# Reading a nanobody interface on ribosomal protein uS8c

The target is small ribosomal subunit protein uS8c: MIYDKISDMLCRIRNAQLVKHESVHVFNTIQTRKISAILKKEGYIESFSVSPKSEKILEIRLKYLGTQKKPCITNLKRLSWPGLRFYSKYKDIPPVLNGMGVVIVSTSKGLMTDREARANKVGGELVCSIW

The starting binder is a nanobody: QVQLVESGGGMVQPGGSLRLSCAASGFTYDYTIDSWVRRAPGKGPEWVSYISSSGGSIDYADSVKGRFTISRDNAKNTLYLQMNSLKPEDTALYYCARLAFDDYRGVDIIWGQGTQVTVSS

The predicted pose of the binder on its target:
């Protein structure tokens, strides 16, 4: 089986939130940095940075809401994976949870949200969804 | 509970035709996008075609445009791929996939096991 660093990232974030950790370490790749940037911009994480101990590690500071520390991210789902990919035109990417969630799309103009893909009128590979 | 089953693959001579079917069961989603994807020996996956659940949005990869037709029978909950003018380059394992969206579950992808198409060399 081919290792999937995006799936690994999503799994680590999910597990860290279950135990309410303040941060999580994921592999530092071009794609994981871009996904982290989208997560921050959309308000799902507090911040991210390259680990001072290793340039191959990305540290993501998780975001929690309220006094019970409810995770900001409810779910993370890998849509495409190595070997089998799923494409869509921008018009055919339906909103997740009536638009309250996000689909990350890999387009010719880079990684972006489904909302941004519709605004730029570009389709692409459906990478993952967050809500 | 949710299942996609492909059928209709087999061996065919160049220039021939095949019709692939993908029967869906157990689905309760309000909105779906159905796709055909293929994987040739020694190559990565190639998207072939998609159709929206309404049938209003359809597209094809350039490599199959004009030769392949995707369609959907909502009454039978079945997706089809009519493949005409087949070439040896169309030899691949063909998968159907359904991307399903709803208000409670968010998004999910369901894949079939694949059906082999071999265009004789």
């Amino acid at each position: 089986m081919i290792y999937d660093k995006i799936s690994d990232m999503l799994c680590r974030i999910r597990n860290a939130q279950l135990v309410k950790h303040e941060s999580v370490h994921v592999f530092n790749t071009i794609q994981t940095r871009k996904i982290s940037a989208i997560l921050k911009k959309e308000g799902y994480i507090e911040s991210f940075s390259v680990s001072p101990k290793s340039e191959k590690i990305l540290e993501i500071r998780l975001k929690y809401l309220g006094t019970q520390k409810k995770p900001c991210i409810t779910n993370l789902k890998r849509l495409s994976w190595p070997g089998l990919r799923f494409y869509s035109k921008y018009k055919d990417i339906p909103p997740v949870l009536n638009g309250m969630g996000v689909v990350i799309v890999s387009t010719s103009k880079g990684l972006m949200t489904d909302r941004e893909a519709r605004a730029n009128k570009v389709g692409g590979e459906l990478v993952c969804s967050i809500w | 509970q949710v299942q996609l089953v492909e059928s209709g693959g087999g061996m065919v001579q160049p220039g021939g035709s095949l019709r692939l079917s993908c029967a869906a069961s157990g689905f309760t989603y309000d909105y779906t996008i159905d796709s055909w994807v293929r994987r040739a020996p020694g190559k990565g996956p190639e998207w072939v075609s998609y159709i929206s659940s309404s049938g209003g949005s359809i597209d094809y990869a350039d490599s199959v445009k004009g030769r392949f037709t995707i369609s959907r029978d909502n009454a039978k909950n079945t997706l089809y791929l009519q493949m005409n003018s087949l070439k040896p380059e169309d030899t691949a394992l063909y998968y159907c996939a359904r991307l399903a969206f709803d208000d409670y579950r968010g998004v999910d992808i369901i894949w079939g096991q694949g059906t082999q198409v071999t265009v004789s060399s």

The site combines a hydrophobic patch, including target Leu79, Leu84, Phe86, Pro94 and Val96, with charged target residues Lys77, Lys89 and Asp92. The nanobody meets it with its framework and three binding loops, CDR1 to CDR3. Numbering runs sequentially along each chain, not by an antibody scheme, and residues belong to the binder unless marked as the target's.

Every structure and binding change here comes from computation, with nothing measured in a lab. Each candidate is made from the running best, initially the starting binder, and compared with it.

## CDR3 and the neighbourhood of target Asp92

The first candidate is A100G+Y104R, both in CDR3. Ala100 has no lasting target contact, and Tyr104 only grazes target Leu97. Is the pair favourable or unfavourable for binding?

Prediction: Neither; it looks neutral, and the starting binder stays. Gly100 makes no stable contact, and Arg104 grazes the same leucine. Trading a ring for a positive charge probably matters little at so peripheral a position.

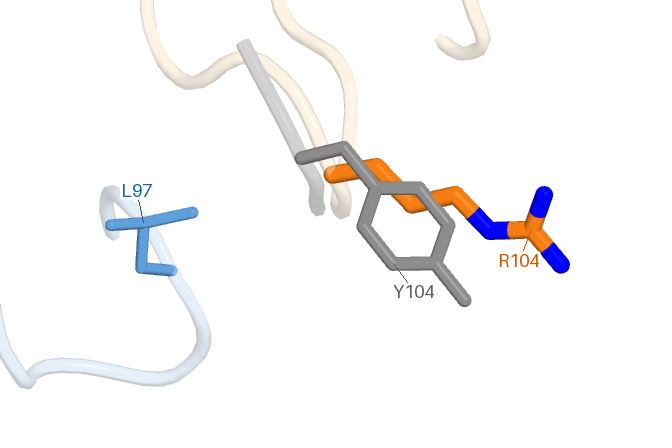
Y104R near target Leu97, with the old side chain in gray, the new one in orange and target residues in blue. Dashes in these pictures mark polar contacts in a single prediction; the discussion ignores those that don't recur across predictions.

A100G+I109P pairs that glycine with a substitution further along CDR3, where Ile109 rests against target Leu79 and Phe86. Would you expect it to destabilise the complex?

Prediction: Yes, the complex is likely much less stable, and the candidate is dropped. No reliable bound arrangement emerges. Glycine loosens a backbone while proline restricts it, so together they may disturb the loop's shape.

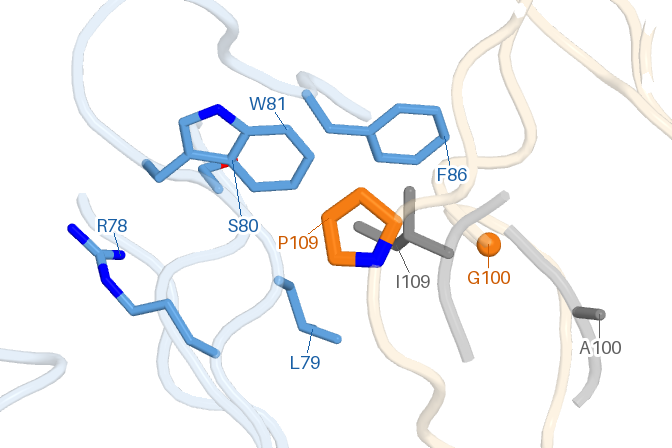
A100G+I109P laid onto the earlier pose, with target Arg78, Leu79, Ser80, Trp81 and Phe86.

S52T+I109P combines the same proline with a substitution in CDR2, where Ser52 just reaches target Asp92. What is the binding outcome?

Prediction: An improvement, making this the running best. Thr52 sits against target Asp92, and Pro109 keeps the contacts with target Leu79 and Phe86. Threonine's extra methyl group may give a closer fit, though either substitution could contribute. Proline is evidently tolerated in this setting.

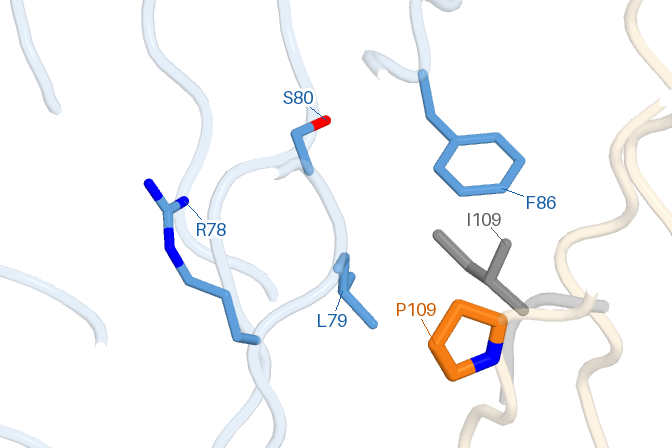
I109P beside target Arg78, Leu79, Ser80 and Phe86.

## Around target Phe86 and Tyr87

I33K+V107E introduces two charges. Ile33 in CDR1 skims target Tyr87, Ser88, Asp92 and Leu126, while Val107 in CDR3 lies against target Leu79 and Val96. If your budget covers only variants that improve binding, does this one qualify?

Prediction: It doesn't; expected binding drops sharply, and the binder cannot be placed reliably. Despite the nearby aspartate, burying charges among largely nonpolar neighbours probably costs too much.

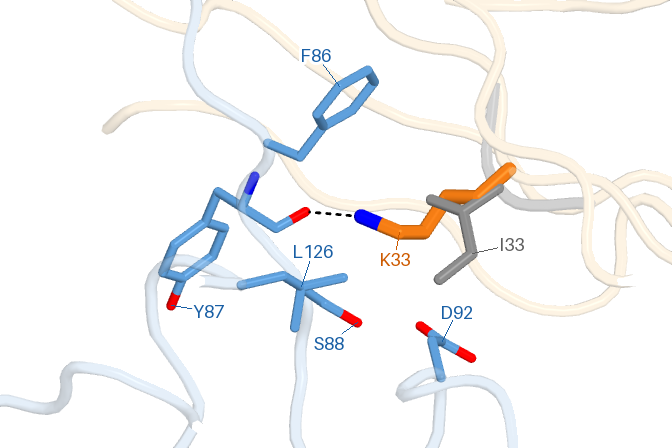
I33K among target Phe86, Tyr87, Ser88, Asp92 and Leu126.

Next is Y50L+R98L. Tyr50 in CDR2 contacts target Tyr87, Ser88 and Asp92, and hydrogen-bonds to that aspartate and the backbone of target Lys89. Arg98 in CDR3 brushes target Phe86. Are the two leucines favourable or unfavourable?

Prediction: Strongly unfavourable, so neither is kept. Leu50 retains only target Tyr87, and Leu98 still brushes target Phe86. Asp59 loses target Lys89, although a backbone hydrogen bond appears between Val107 and target Lys77. The likeliest cost is the tyrosine's hydrogen bonds, which a leucine side chain cannot make.

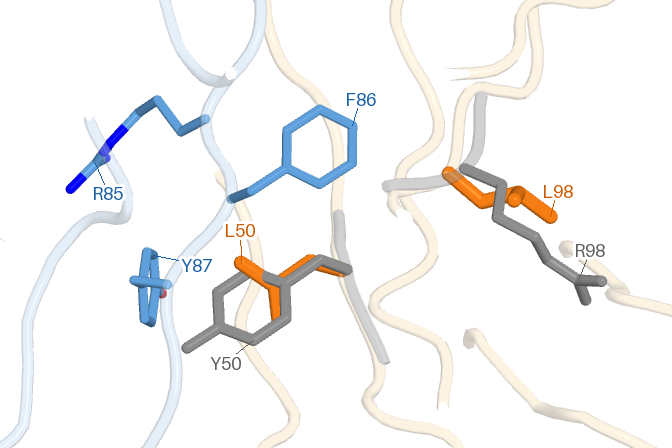
Y50L+R98L with target Arg85, Phe86 and Tyr87, the old binder laid onto the new pose.

A97F+D103Q alters CDR3, where Ala97 nestles against target Leu84 and Phe86 and Asp103 lightly touches target Leu97 and Asn98. Would you expect a less stable complex?

Prediction: Yes, it is likely destabilised, and the running best stands. Phe97 keeps only target Phe86, while Gln103 remains peripheral. Ser35 and Val37 gain target Phe86, and Pro45 moves from target Gly83 to Leu84. Arg39 loses its hydrogen bond to the backbone of target Gly83, and Trp47 loses target Tyr87. The larger ring may be nudging the framework out of place.

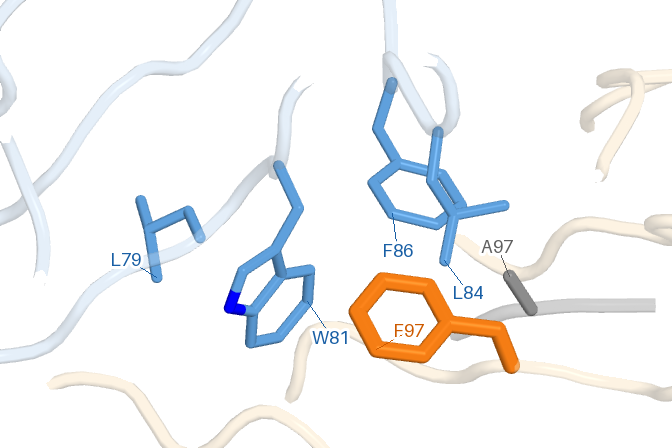
A97F with target Leu79, Trp81, Leu84 and Phe86.

Y50T+L99V shortens both the hydrogen-bonding Tyr50 and CDR3's Leu99, which fits against target Leu79, Phe86 and Leu126. What happens to binding?

Prediction: A large reduction, with no dependable model of the complex, so the pair is discarded. Threonine has a hydroxyl but probably lacks tyrosine's reach, and valine may underfill the hydrophobic patch.

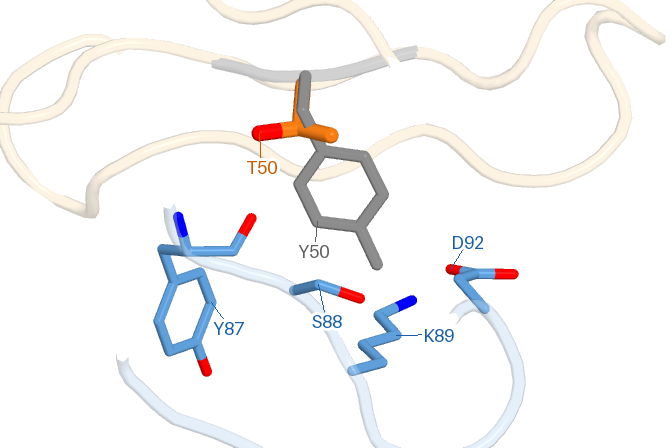
Y50T laid onto the earlier pose, with target Tyr87, Ser88, Lys89 and Asp92.

In S35K+P109V, both positions face target Phe86. Ser35 in CDR1 hardly reaches it, while Pro109 presses against it and target Leu79. Does this candidate earn a place in a budget reserved for better binders?

Prediction: It doesn't; computed binding falls steeply, leaving no trustworthy contacts to inspect. Valine resembles the original isoleucine, so suspicion falls more on the long, charged lysine beside an aromatic ring.

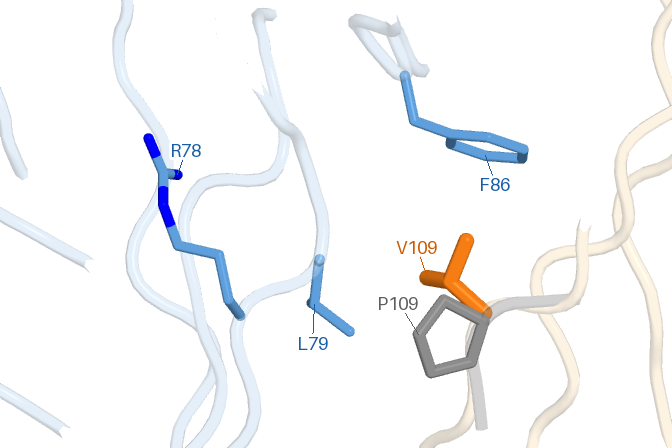
P109V beside target Arg78, Leu79 and Phe86.

## Where CDR3 passes target Leu97 and Trp131

S57K+G106D changes Ser57 in CDR2, which hydrogen-bonds to target Asp92, and Gly106 in CDR3, which skims target Leu97 and Trp131. Is this favourable or unfavourable for binding?

Prediction: Strongly unfavourable; the binding mode becomes uncertain, and the pair is set aside. Lysine could in principle pair with target Asp92, but it may fit poorly there, or Asp106 may be unwelcome beside nonpolar side chains.

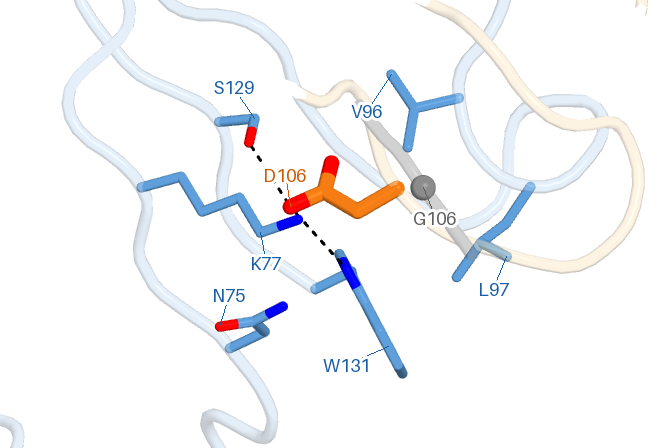
G106D with target Asn75, Lys77, Val96, Leu97, Ser129 and Trp131.

S35W+G106L adds hydrophobic bulk at two lightly engaged positions, Ser35 by target Phe86 and Gly106 by target Leu97 and Trp131. Would you expect this to destabilise the complex?

Prediction: Yes, probably severely, and neither substitution carries forward. No convincing bound structure emerges. Tryptophan may overcrowd position 35, as lysine may have done, but its effect cannot be separated from the leucine's.

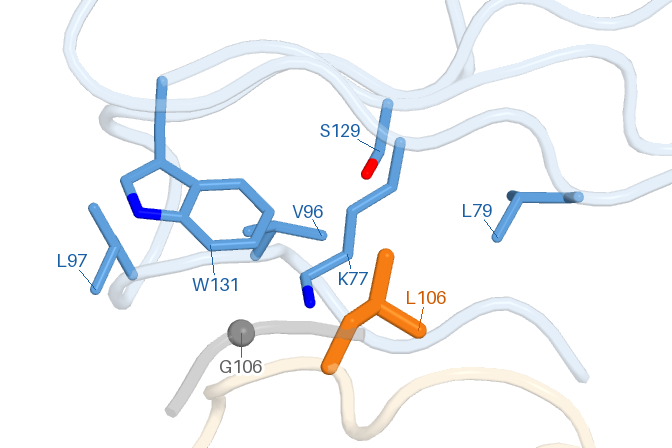
G106L with target Lys77, Leu79, Val96, Leu97, Ser129 and Trp131.

## The CDR2 side of the interface

Consider D59E+P109M. Asp59 in CDR2 lies against target Lys89, and Pro109 against target Leu79 and Phe86. What is the binding outcome of lengthening both?

Prediction: A reduction, so the running best is unchanged. Glu59 forms a salt bridge with target Lys89, Ile33 gains target Phe86, and Val107 gains target Trp131. Met109, however, keeps only target Phe86. Losing proline's rigidity and its leucine contact may outweigh those gains.

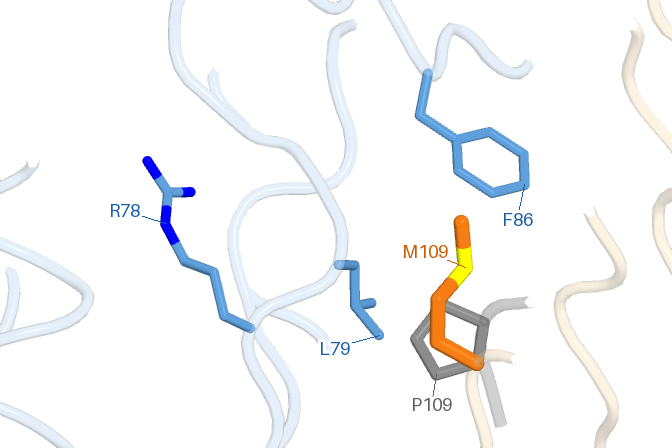
P109M beside target Arg78, Leu79 and Phe86.

T52S+D103G restores serine where Thr52 meets target Asp92 and removes the side chain of Asp103, near target Leu97 and Asn98. If you can pay only for improved binding, does it qualify?

Prediction: It doesn't; modelled binding goes down. Ser52 scarcely reaches target Asp92, and Gly103 only grazes target Leu97. Tyr31 gains a hydrogen bond to target Asp92, while Val107 trades target Val96 for Trp131. The result fits a useful role for threonine's methyl group, though a looser CDR3 could also contribute.

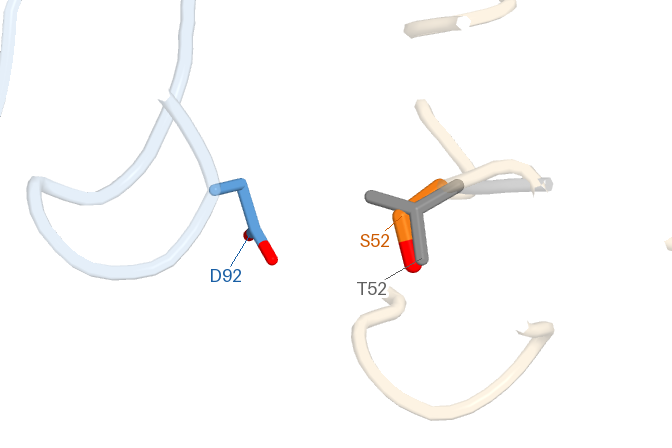
T52S beside target Asp92.

S54N+A100G changes Ser54 in CDR2 and Ala100 in CDR3, neither of which consistently touches the target. Is the pair favourable or unfavourable?

Prediction: Favourable, and both substitutions join the running best. Neither new residue makes a lasting target contact, so contacts do not explain the gain. Gly100 and Pro109, a poor pair earlier, now coexist alongside Thr52 and Asn54, suggesting that their effect depends on the surrounding sequence.

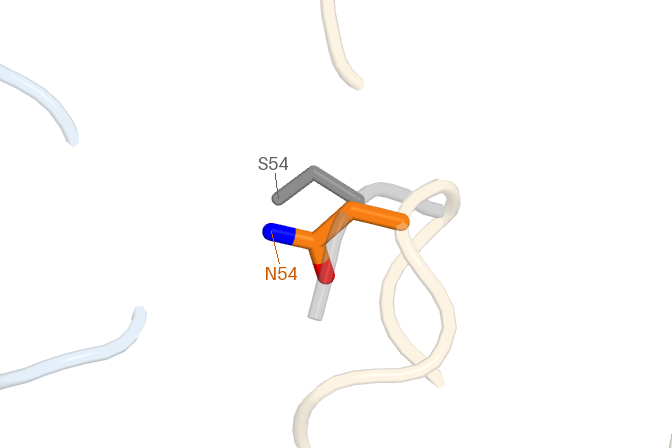
S54N, with no target residue close enough to be drawn.

T52S+I58T stays within CDR2, where Thr52 leans on target Asp92 and Ile58 brushes target Lys89. Would you expect the complex to lose stability?

Prediction: Yes, it is likely greatly destabilised, and the candidate is dropped. Neither Ser52 nor Thr58 holds a target contact, the binder shifts, and framework Trp111 loses target Phe86. The replaced residues may help seat CDR2, with consequences across the interface.

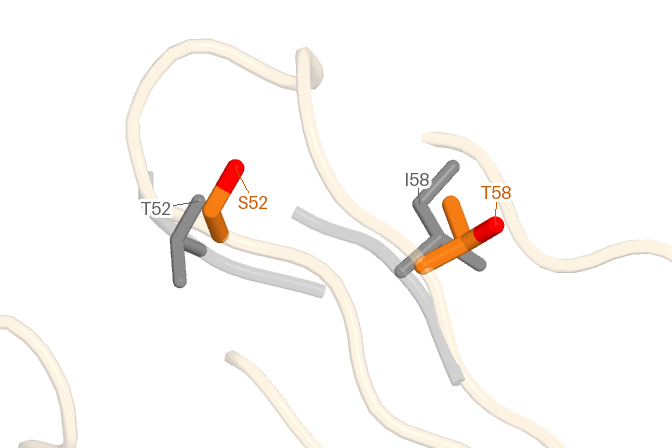
T52S+I58T, the old binder laid onto the new pose, with no target residue near enough to draw.

Y50A+L99A trims two side chains to methyl groups. Tyr50 hydrogen-bonds to target Lys89 and Asp92, and Leu99 meets target Leu79, Phe86 and Leu126. How does binding respond?

Prediction: A large reduction, with no reliable placement of the binder, so both original residues stay. As with threonine and valine here, the smaller side chains probably sacrifice polar and hydrophobic contacts at once.

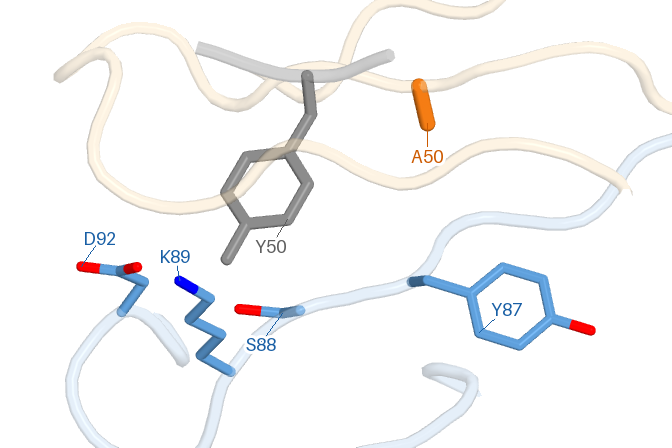
Y50A laid onto the earlier pose, with target Tyr87, Ser88, Lys89 and Asp92.

## From target Asp92 to Val96

S57H+G106F puts rings in place of Ser57, a hydrogen-bond partner of target Asp92, and Gly106, which now skims target Val96, Leu97 and Trp131. On a budget for improvements only, does it qualify?

Prediction: It qualifies; expected binding goes up, and this becomes the running best. His57 both hydrogen-bonds to target Asp92 and rests against it, while Phe106 covers target Leu79, Pro94 and Val96. Ala97 gains target Leu84, Phe101 gains target Val96, and Tyr104 forms a backbone-to-backbone hydrogen bond with target Leu97. Leu99 and Val107 give up target Leu79, and Tyr31 loses its packing against target Asp92. The flat phenyl ring may fill the nonpolar surface while histidine preserves the polar link, but neither is tested alone.

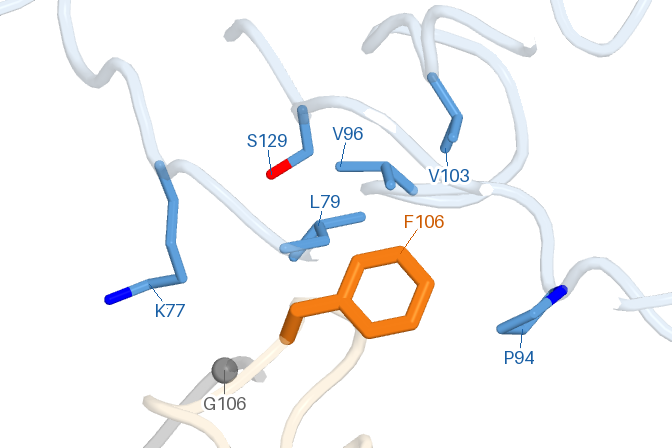
G106F with target Lys77, Leu79, Pro94, Val96, Val103 and Ser129, the old binder laid onto the new pose.

Y31Q+H57K changes two partners of target Asp92. Tyr31 in CDR1 hydrogen-bonds to its backbone and lies against target Pro94, while His57 supplies packing and another hydrogen bond. Is the change favourable or unfavourable?

Prediction: Strongly unfavourable, so it is not kept. Gln31 still touches target Pro94 and Lys57 touches target Asp92, but both hydrogen bonds vanish and no salt bridge forms. Ala97 and Pro109 also lose target Leu84. Hydrogen-bond geometry seems to matter more here than opposite charge.

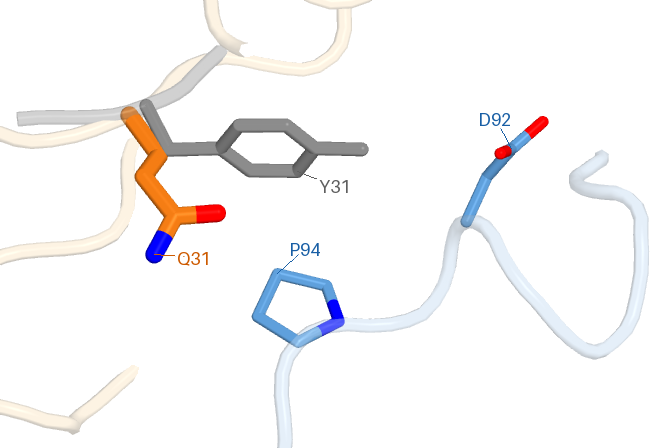
Y31Q beside target Asp92 and Pro94.

## The whole interface

The overall best carries S52T+S54N+S57H+A100G+G106F+I109P. Its interface is modelled with confidence, and its predicted binding is far better than the starting binder's.

Its sequence is: QVQLVESGGGMVQPGGSLRLSCAASGFTYDYTIDSWVRRAPGKGPEWVSYITSNGGHIDYADSVKGRFTISRDNAKNTLYLQMNSLKPEDTALYYCARLGFDDYRFVDPIWGQGTQVTVSS

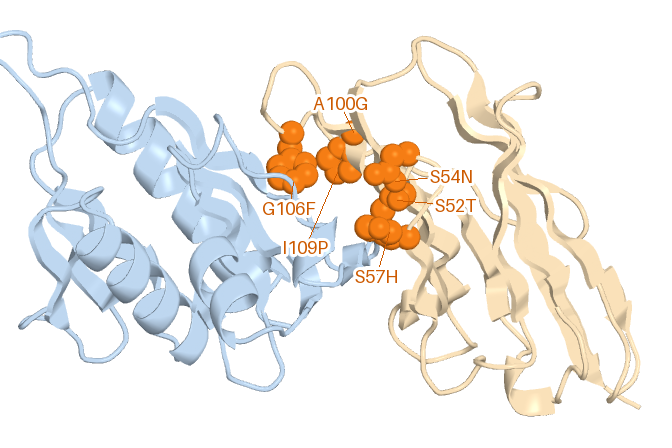
The final complex, with the target in pale blue, the binder in pale orange and side chains that differ from the start as orange spheres.

Around target Asp92, the predictions favour well-placed hydrogen-bonding groups: tyrosines at 31 and 50 and histidine at 57, with Thr52 fitted alongside. Nearby, Trp47 meets target Tyr87 and Asp59 meets target Lys89. Elsewhere, acidic Asp108 forms a salt bridge with target Lys77.

On the hydrophobic patch, they favour nonpolar side chains matched to the available space. Compact Ala97 and Pro109, together with Leu99 and Trp111, cover target Leu84 and Phe86, while framework Pro45 meets target Pro82, Gly83 and Arg85. Aromatic Phe101 and Phe106 cover target Pro94 and Val96, and Tyr104 and Arg105 extend the contact to target Leu97 and Trp131.

The predictions argue against shrinking Tyr50, Thr52 or Leu99, enlarging positions 35 or 97, and placing lysine at 33 or 57 or acidic residues at 106 or 107. Because every candidate changes two residues, each of these preferences is an inference from pairs and may shift with the surrounding sequence.